Side-chain changes in a minibinder against a Streptomyces protein

The target is a helicase associated domain-containing protein from Streptomyces.

Target sequence: MEALSDVDPGWCPEWEISWQRCCRLARAHVKAGGALPVRAGEVIVQGEDLAVWVAAQRAGWDRLMPAQQYLLQTIGIEPAAESEAVRPVRRSQDELWERNMAAARQFHTREGHLRVPRKHVEELAGEDGERSTAVRLGGWLDNTRRRADKFAAERRAELDELGMRW

Starting binder sequence: GEEYEPMTPEEEEFFLMEFVESALKADPTVQSVYDTMSPGQRAQFKAHMRIPFRREEAELRAADEAAQ

Modelled complex:
Amino acid sequence: MEALSDVDPGWCPEWEISWQRCCRLARAHVKAGGALPVRAGEVIVQGEDLAVWVAAQRAGWDRLMPAQQYLLQTIGIEPAAESEAVRPVRRSQDELWERNMAAARQFHTREGHLRVPRKHVEELAGEDGERSTAVRLGGWLDNTRRRADKFAAERRAELDELGMRW
Amino acid sequence: GEEYEPMTPEEEEFFLMEFVESALKADPTVQSVYDTMSPGQRAQFKAHMRIPFRREEAELRAADEAAQ
């Protein structure tokens, strides 16, 4: 009797194990009559903060498989409506951005364009006594181009000034 | 066209954070929940977001290979 009820209809070998586990925890919580939390820390089940996980599912909705979207909707998780949000302030990635931009500017000054081969590494000179820094400029520009819609207009404009082709 | 170059861990973290920031900008409800998170909970959120991020990476890689 109990073994038949243990089959998880949401199980799929192609999905991440962590996703399947968290989905099972969230479904069990709702089945027990609990509301999906809207504040981090409100509901923690087996070490998983359900509000954190649910927020991530909404944030990454467009990259879920249709079966995953369906399962989430059955427990009340819906995609976000598009809206204009208050612009977030950037923080932890400024150093990486500035290093890659320095490499891009150096390449452009030397070559007159920003058509950088995908495997190109640009060497940035260090200050007096410092080691040079190797920057994987080609790959970084390639990845940035593919993800153009993720970047703020200000960052795209910096690359546009160097002749970036999106 | 050269072959697709896999990201280093440092590069992955950079692009993952841009992916996260873009998603927060697009959804005030998610942004509101994110604002209630501690640094540790934000690390968990980022770990959860790595799954859709890597799925997007796979789609972008496939599109790049098809275009070559």

Every structure and binding outcome described here comes from computation, not measurement.

The first variant changes the binder's proline 28 to valine, glutamine 41 to phenylalanine and leucine 60 to glutamate. With these included, it is predicted to fall far short of the starting design, which stays the baseline. Originally Pro28 rests on target Ser83, Gln41 hydrogen-bonds to target Asp49, and Leu60 lies against target Arg146 and Arg147. The variant has no reliable pose, so the cause is uncertain, although phenylalanine cannot supply that hydrogen bond.

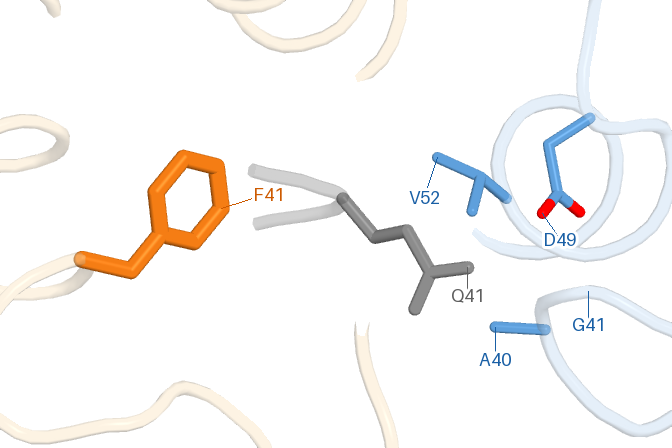
Glutamine 41 (gray) to phenylalanine (orange), overlaid on the baseline pose, with target residues including Asp49 and Val52 in blue. Each close-up shows one of several predicted models, with close polar atoms joined by dashes; the text follows the consensus of the predictions, so the two can differ.

Changing glutamate 2 to threonine, histidine 48 to serine and arginine 55 to leucine is computed to be unfavorable for binding. In the baseline, Glu2 hydrogen-bonds to the target backbone at Arg118 and Lys119, His48 covers target Val52, Trp53 and Ala56, and Arg55 hydrogen-bonds to target Arg63 and Gln68. Shorter side chains may forfeit these contacts, but the variant cannot be placed well enough to tell.

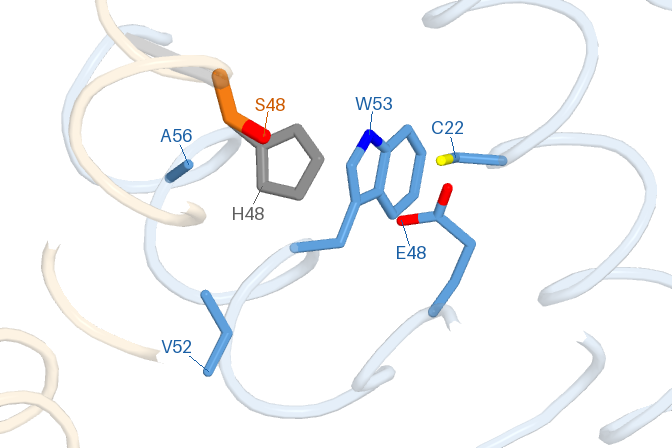
Histidine 48 to serine, with target Val52, Trp53 and Ala56.

With glutamate 18 changed to aspartate, alanine 23 to glutamine and glutamate 57 to aspartate, the binder is expected to rank alongside the baseline. The shorter Asp18 gives up a salt bridge to target Arg155 and packing against target Phe151, while Asp57 gains a bridge to target Arg147. Position 23 still meets target Ala59. Gains and losses may cancel, and the changes are not kept.

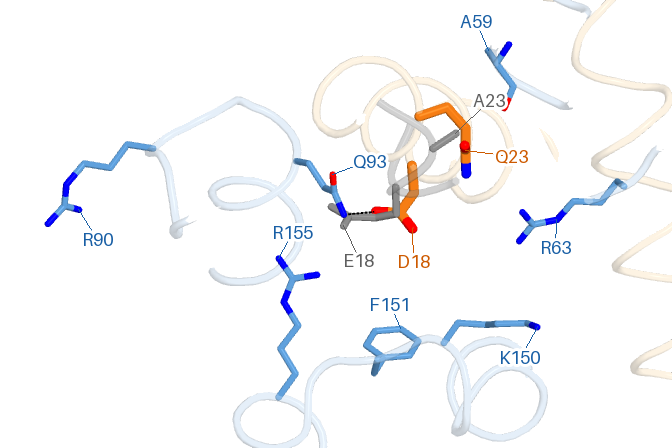
Glutamate 18 to aspartate and alanine 23 to glutamine, with target Ala59, Phe151 and Arg155.

After changing glutamate 10 to arginine and alanine 26 to proline, the interface is predicted to be far less stable. Binder Glu10 lies on target Leu96 and pairs with target Arg99, whereas Ala26 only grazes the target. No dependable pose emerges. Arginine could repel the former salt-bridge partner, and proline, lacking a backbone amide hydrogen, could disturb the end of the binder's first helix.

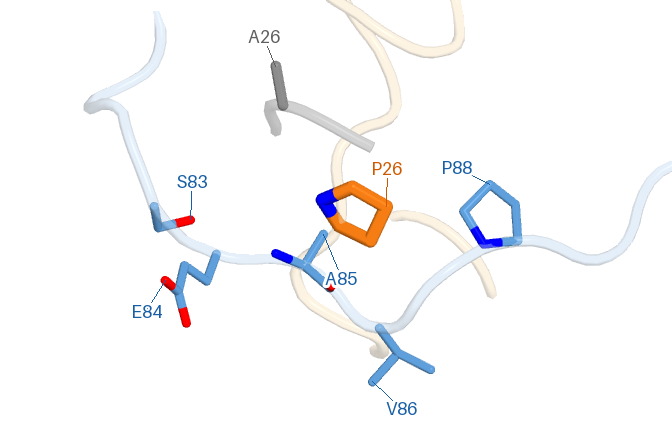
Alanine 26 to proline, overlaid on the baseline pose, with target Ser83, Glu84 and Ala85.

When threonine 8 is changed to glutamate and glutamate 56 to glutamine, modelled binding weakens. In the baseline, Thr8 rests against target Arg136, and Glu56 forms salt bridges with target Arg63 and Lys150. Glutamine keeps the shape of glutamate but not its charge. Without a trustworthy pose, the loss cannot be assigned to either change.

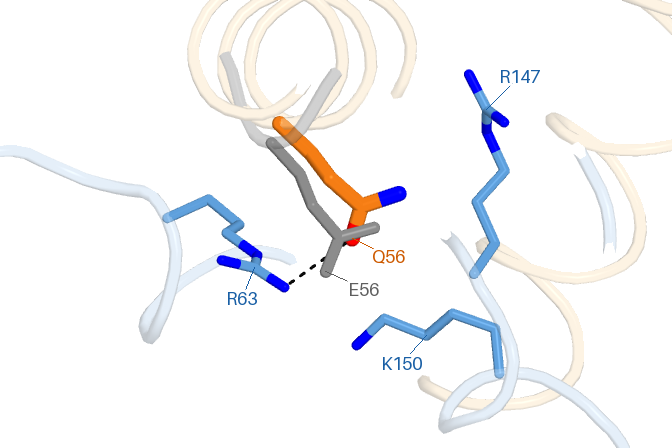
Glutamate 56 to glutamine, with target Arg63, Arg147 and Lys150.

Changing glutamate 2 to aspartate, phenylalanine 19 to methionine and glutamate 56 to glutamine leaves predicted binding about where it was, and the baseline stands. Asp2 retains only the hydrogen bond from its own backbone to target Arg118. Position 19 moves from target Lys150 to target Arg63, and Gln56 trades both salt bridges for a hydrogen bond to that arginine. This tolerance casts suspicion on Glu8 in the preceding variant, unless the other changes compensate here.

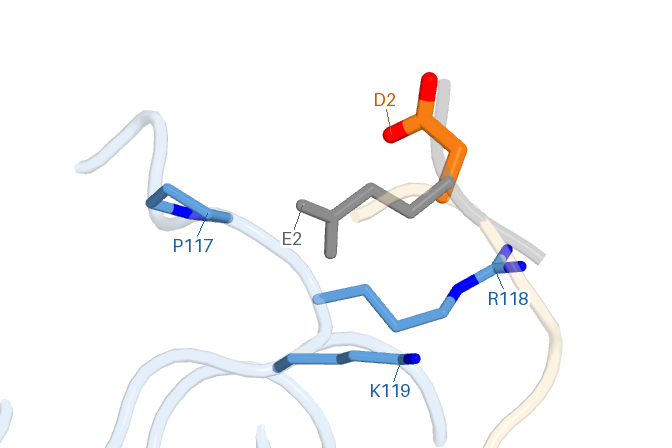
Glutamate 2 to aspartate, with target Pro117, Arg118 and Lys119.

With phenylalanine 14 changed to tryptophan, phenylalanine 15 to tyrosine and glutamate 18 to isoleucine, the binder is predicted to outbind the baseline. Trp14 keeps the nonpolar contacts with target Leu96, Trp97 and Phe151. Tyr15 adds hydrogen bonds to target Thr144 and the backbone of target Trp140. Ile18 surrenders the bridge to target Arg155 and lies against target Lys150 and Phe151. Either the packing or the new hydrogen bonds could account for the gain, and all three changes enter the baseline.

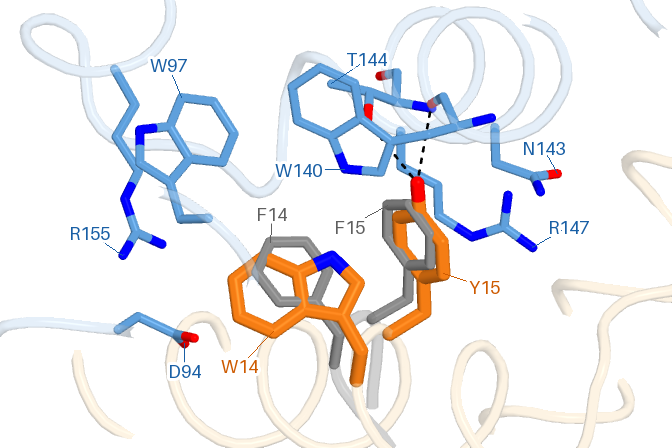
Phenylalanine 14 to tryptophan and phenylalanine 15 to tyrosine, with target Trp97, Trp140 and Thr144.

Changing tyrosine 15 back to phenylalanine and methionine 17 to arginine is computed to be favorable for binding. Phe15 loses the tyrosine's hydrogen bonds but fits against target Trp140, Asn143, Thr144 and Arg147. Met17 has no persistent partner, whereas Arg17 reaches target Asp94 to form a salt bridge. That pairing is a plausible source of the gain, though it is not tested alone. Both changes are carried forward.

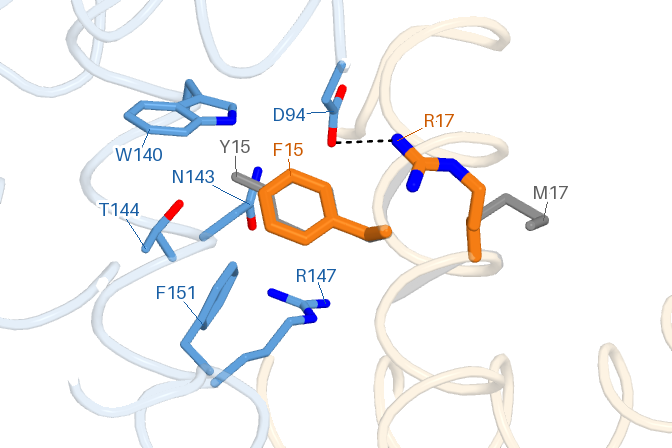
Tyrosine 15 to phenylalanine and methionine 17 to arginine, with target Asp94, Trp140 and Thr144.

With tyrosine 4 changed to tryptophan, threonine 36 to tyrosine and glutamine 68 to threonine, the binder is expected to rank far below the baseline. Beforehand, Tyr4 leans on target Arg146, Thr36 hydrogen-bonds to the backbone of target Ala40, and Gln68 only brushes target Arg118. A bulky ring may not fit where the small threonine sits, but the variant's placement is too uncertain to confirm this.

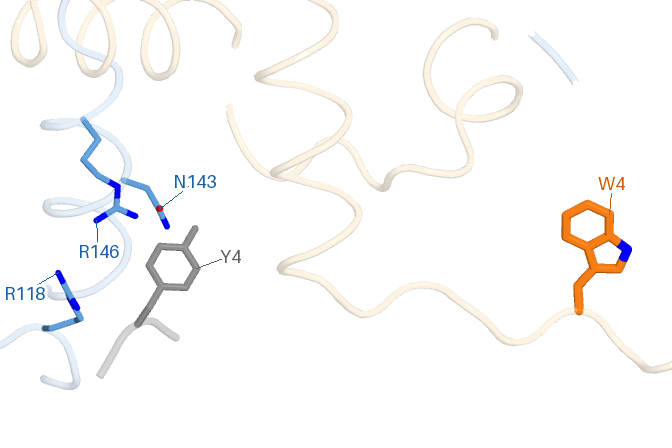
Tyrosine 4 to tryptophan, overlaid on the baseline pose, with target Arg118, Asn143 and Arg146.

After changing glutamate 10 to arginine, aspartate 27 to lysine and glutamate 56 to isoleucine, the modelled interface is much less stable. All three acids form salt bridges in the baseline: Glu10 with target Arg99, Asp27 with target Arg58, and Glu56 with target Arg63 and Lys150. No reliable pose is found, but reversing two charges and removing another probably suits this basic surface poorly.

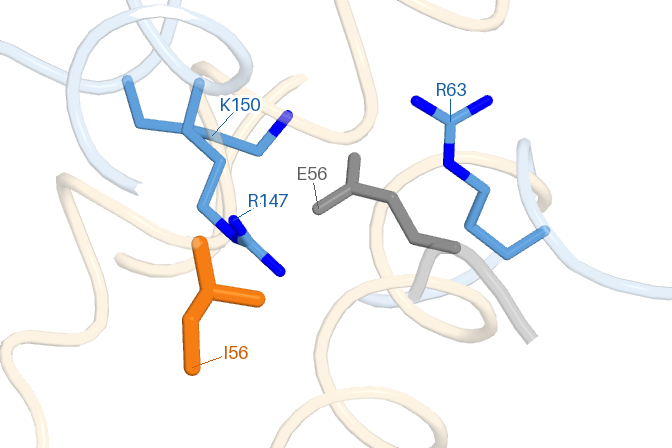
Glutamate 56 to isoleucine, overlaid on the baseline pose, with target Arg63, Arg147 and Lys150.

When glutamate 5 is changed to glutamine, aspartate 27 to methionine and glutamine 44 to leucine, predicted binding weakens sharply. Neutral replacements cannot keep the salt bridges from Glu5 to target Arg136 and from Asp27 to target Arg58, while Gln44 has only glancing contacts to lose. Lost negative charge is again a reasonable suspect, although the variant's pose is unresolved.

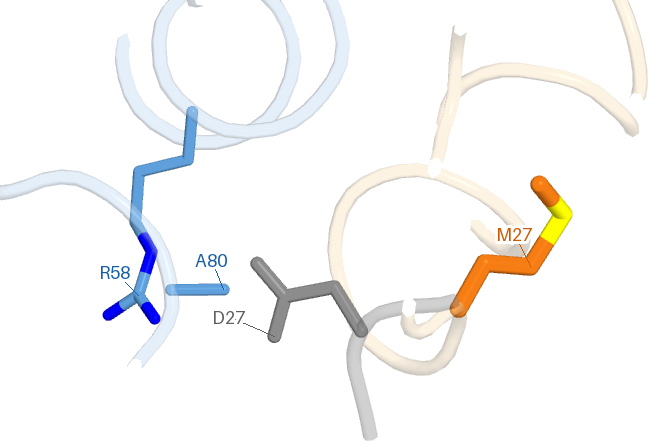
Aspartate 27 to methionine, overlaid on the baseline pose, with target Arg58 and Ala80.

Changing isoleucine 18 to glutamate, serine 22 to alanine and arginine 55 to alanine leaves computed binding essentially unchanged, and none is adopted. Glu18 recovers the bridge to target Arg155 and still meets target Phe151, but sits near the like charge of target Asp94, so the effects may offset. Ala22 keeps the contact with target Lys150. Binder Arg55 scarcely reaches the target in this baseline, which may be why it can be trimmed.

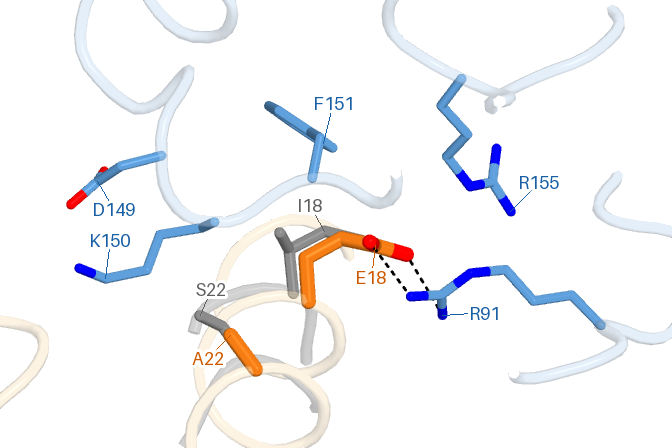
Isoleucine 18 to glutamate and serine 22 to alanine, with target Lys150, Phe151 and Arg155.

With tyrosine 4 changed to tryptophan, tryptophan 14 to phenylalanine and serine 32 to alanine, the binder is predicted to outperform the baseline. The broader ring of Trp4 spans target Arg118, Asn143 and Arg146, where tyrosine meets only the last. Phe14 gives up a hydrogen bond to target Asp94 but stays on target Leu96, Trp97 and Phe151. Position 32 has no lasting contact either way. The pose shifts, and binder Ala23 and Asp27 lose their target contacts. The wider reach of Trp4 may explain the gain, and its presence here suggests that it did not alone cause the earlier steep loss. All three changes join the baseline.

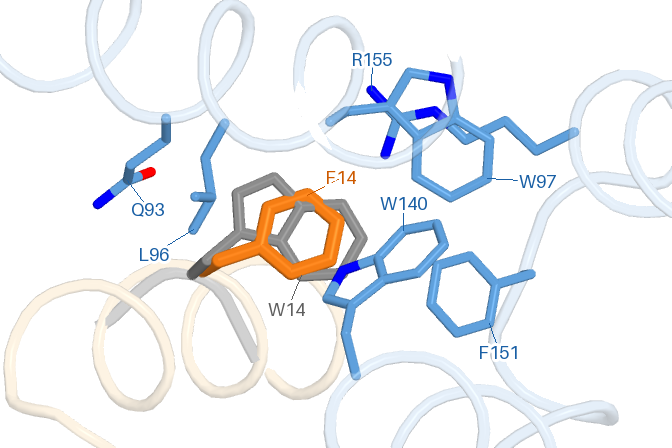
Tryptophan 14 to phenylalanine, the earlier binder overlaid on the new pose, with target Leu96, Trp97 and Phe151.

Changing glutamate 5 to arginine, glutamate 21 to asparagine and serine 22 to threonine is computed to be strongly unfavorable for binding. Arg5 puts a positive charge beside target Arg136, formerly a salt-bridge partner. The pose shifts, and Trp4 leaves target Arg118 and Asn143. Since position 21 loses only a faint contact and Thr22 still meets target Lys150, the charge reversal is the likeliest cause.

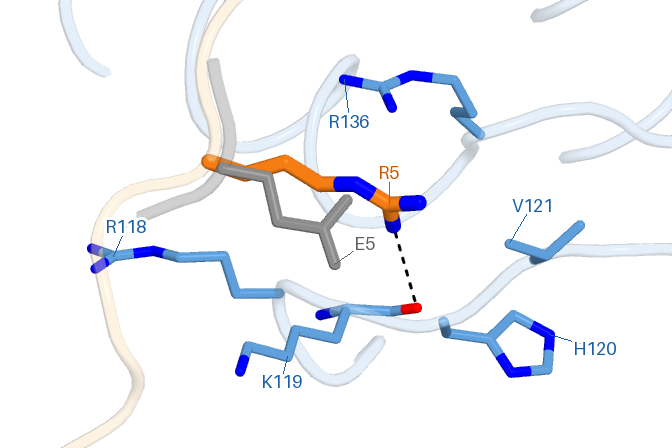
Glutamate 5 to arginine, the earlier binder overlaid on the new pose, with target Lys119 and Arg136.

With glutamate 2 changed to tryptophan, proline 6 to isoleucine and glutamine 44 to proline, the binder is expected to rank below the baseline. Trp2 rests on target Arg118 but makes none of the glutamate's hydrogen bonds. Ile6 preserves a backbone hydrogen bond to target Arg136. Pro44 gains contact with target Asp49, yet lies within the binder's third helix. Lost hydrogen bonds or helix strain may outweigh the new contacts.

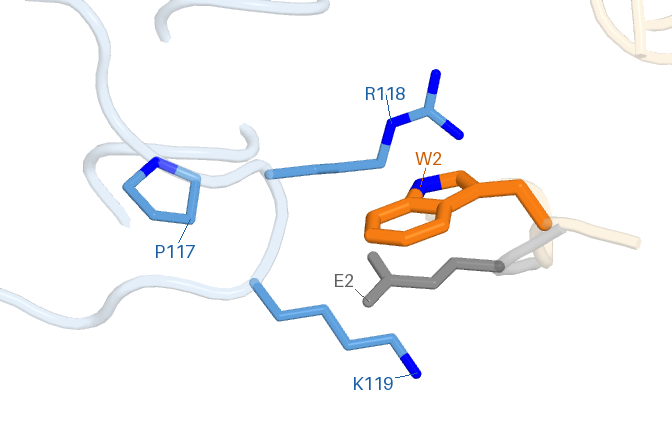
Glutamate 2 to tryptophan, with target Pro117, Arg118 and Lys119.

After changing phenylalanine 14 to valine and glutamine 44 to aspartate, the interface is predicted to be far less stable. Phe14 spans target Gln93, Leu96, Trp97 and Phe151, while Val14 reaches only the leucine, and the pose shifts. Position 44 is marginal to the interface before and after. Valine is probably too small to replace the ring on this largely nonpolar patch.

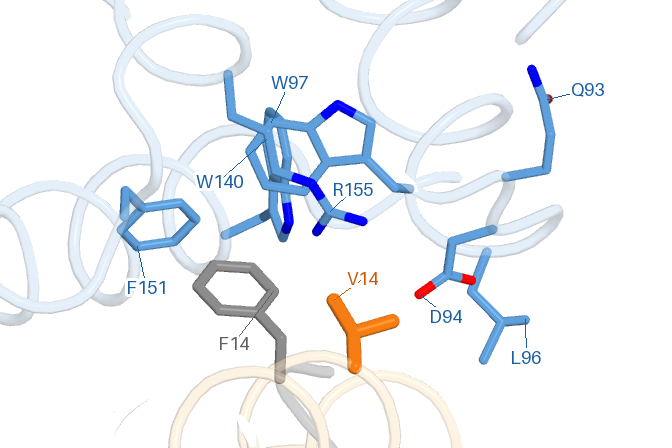
Phenylalanine 14 to valine, with target Gln93, Leu96, Trp97 and Phe151.

When glutamate 3 is changed to tyrosine, glutamate 10 to aspartate and phenylalanine 14 to aspartate, modelled binding weakens. Position 3 remains peripheral, and the shorter Asp10 nearly loses target Leu96. Asp14 keeps only that leucine among the ring's partners and approaches the like charge of target Asp94, as the pose shifts. Losing the ring again seems costly, but the contacts do not explain why the drop is smaller than in the valine variant.

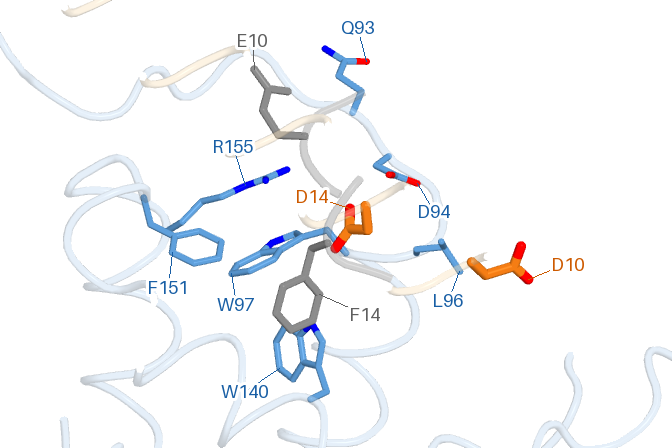
Phenylalanine 14 to aspartate and glutamate 10 to aspartate, with target Asp94, Leu96, Trp97 and Phe151.

Changing tryptophan 4 to glutamate and serine 22 to alanine shifts predicted binding unfavorably. Glu4 forms a salt bridge with target Arg146 but lacks the ring's broad packing. The pose moves, and binder Glu2 loses its hold on target Arg118. Ala22 still meets target Lys150 and appears in an earlier neutral variant, so position 4 is the probable cause. Even among arginines, a flat aromatic face may be worth more than an opposite charge.

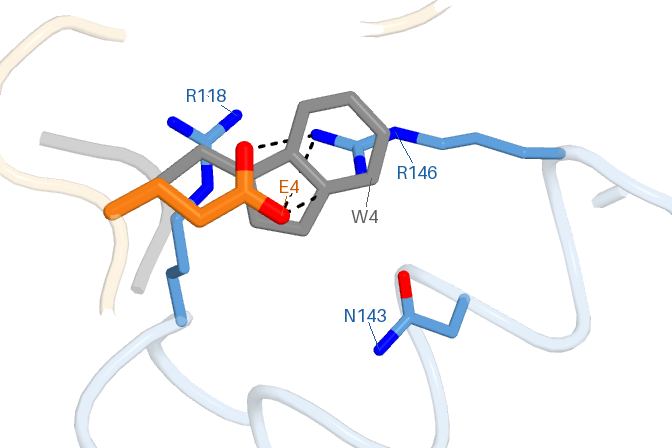
Tryptophan 4 to glutamate, the earlier binder overlaid on the new pose, with target Arg118, Asn143 and Arg146.

The best design carries tyrosine 4 to tryptophan, methionine 17 to arginine, glutamate 18 to isoleucine and serine 32 to alanine. Its interface is modelled with confidence, and its predicted binding is far better than that of the starting design.

Final binder sequence: GEEWEPMTPEEEEFFLRIFVESALKADPTVQAVYDTMSPGQRAQFKAHMRIPFRREEAELRAADEAAQ

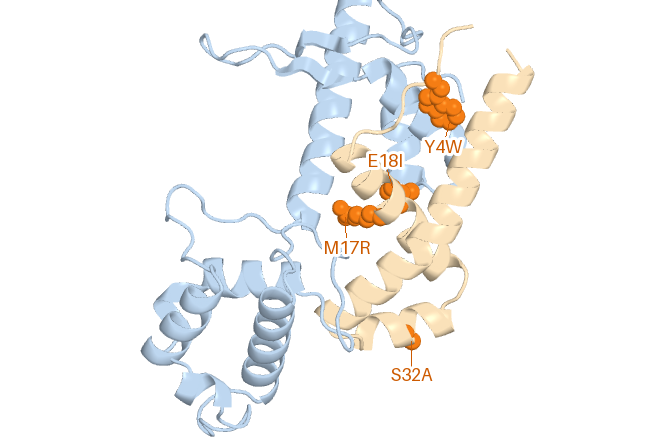
The whole final complex, with the target pale blue, the binder pale orange and the side chains that differ from the start as orange spheres.

The predictions favor a binder that holds this target mainly through its opening loop and first helix, with aromatic side chains at three positions. Trp4 spreads over target Arg118, Asn143 and Arg146. Phe14 covers target Leu96, Trp97 and Phe151, and Phe15 lies along the target helix from Trp140 to Arg147. Tryptophan at 14 and tyrosine at 15 are also accommodated. Beside them, the favored design pairs Arg17 with target Asp94 and sets Ile18 against target Lys150 and Phe151, although glutamate at 18 appears tolerable.

Around this core, the predictions favor acids facing the target's basic residues: binder Glu2 at target Arg118 and Lys119, Glu5 and Glu11 at target Arg136, and Asp64 at target Arg118 and Arg146. The third helix also contributes Leu60 for packing and Glu56, where glutamine can serve. The changes to avoid, each inferred from variants with several changes, are a small side chain at 14, an acid in place of the ring at 4, positive charge at 5 or 10, removal of several salt-bridging acids at once, and possibly new prolines within helices.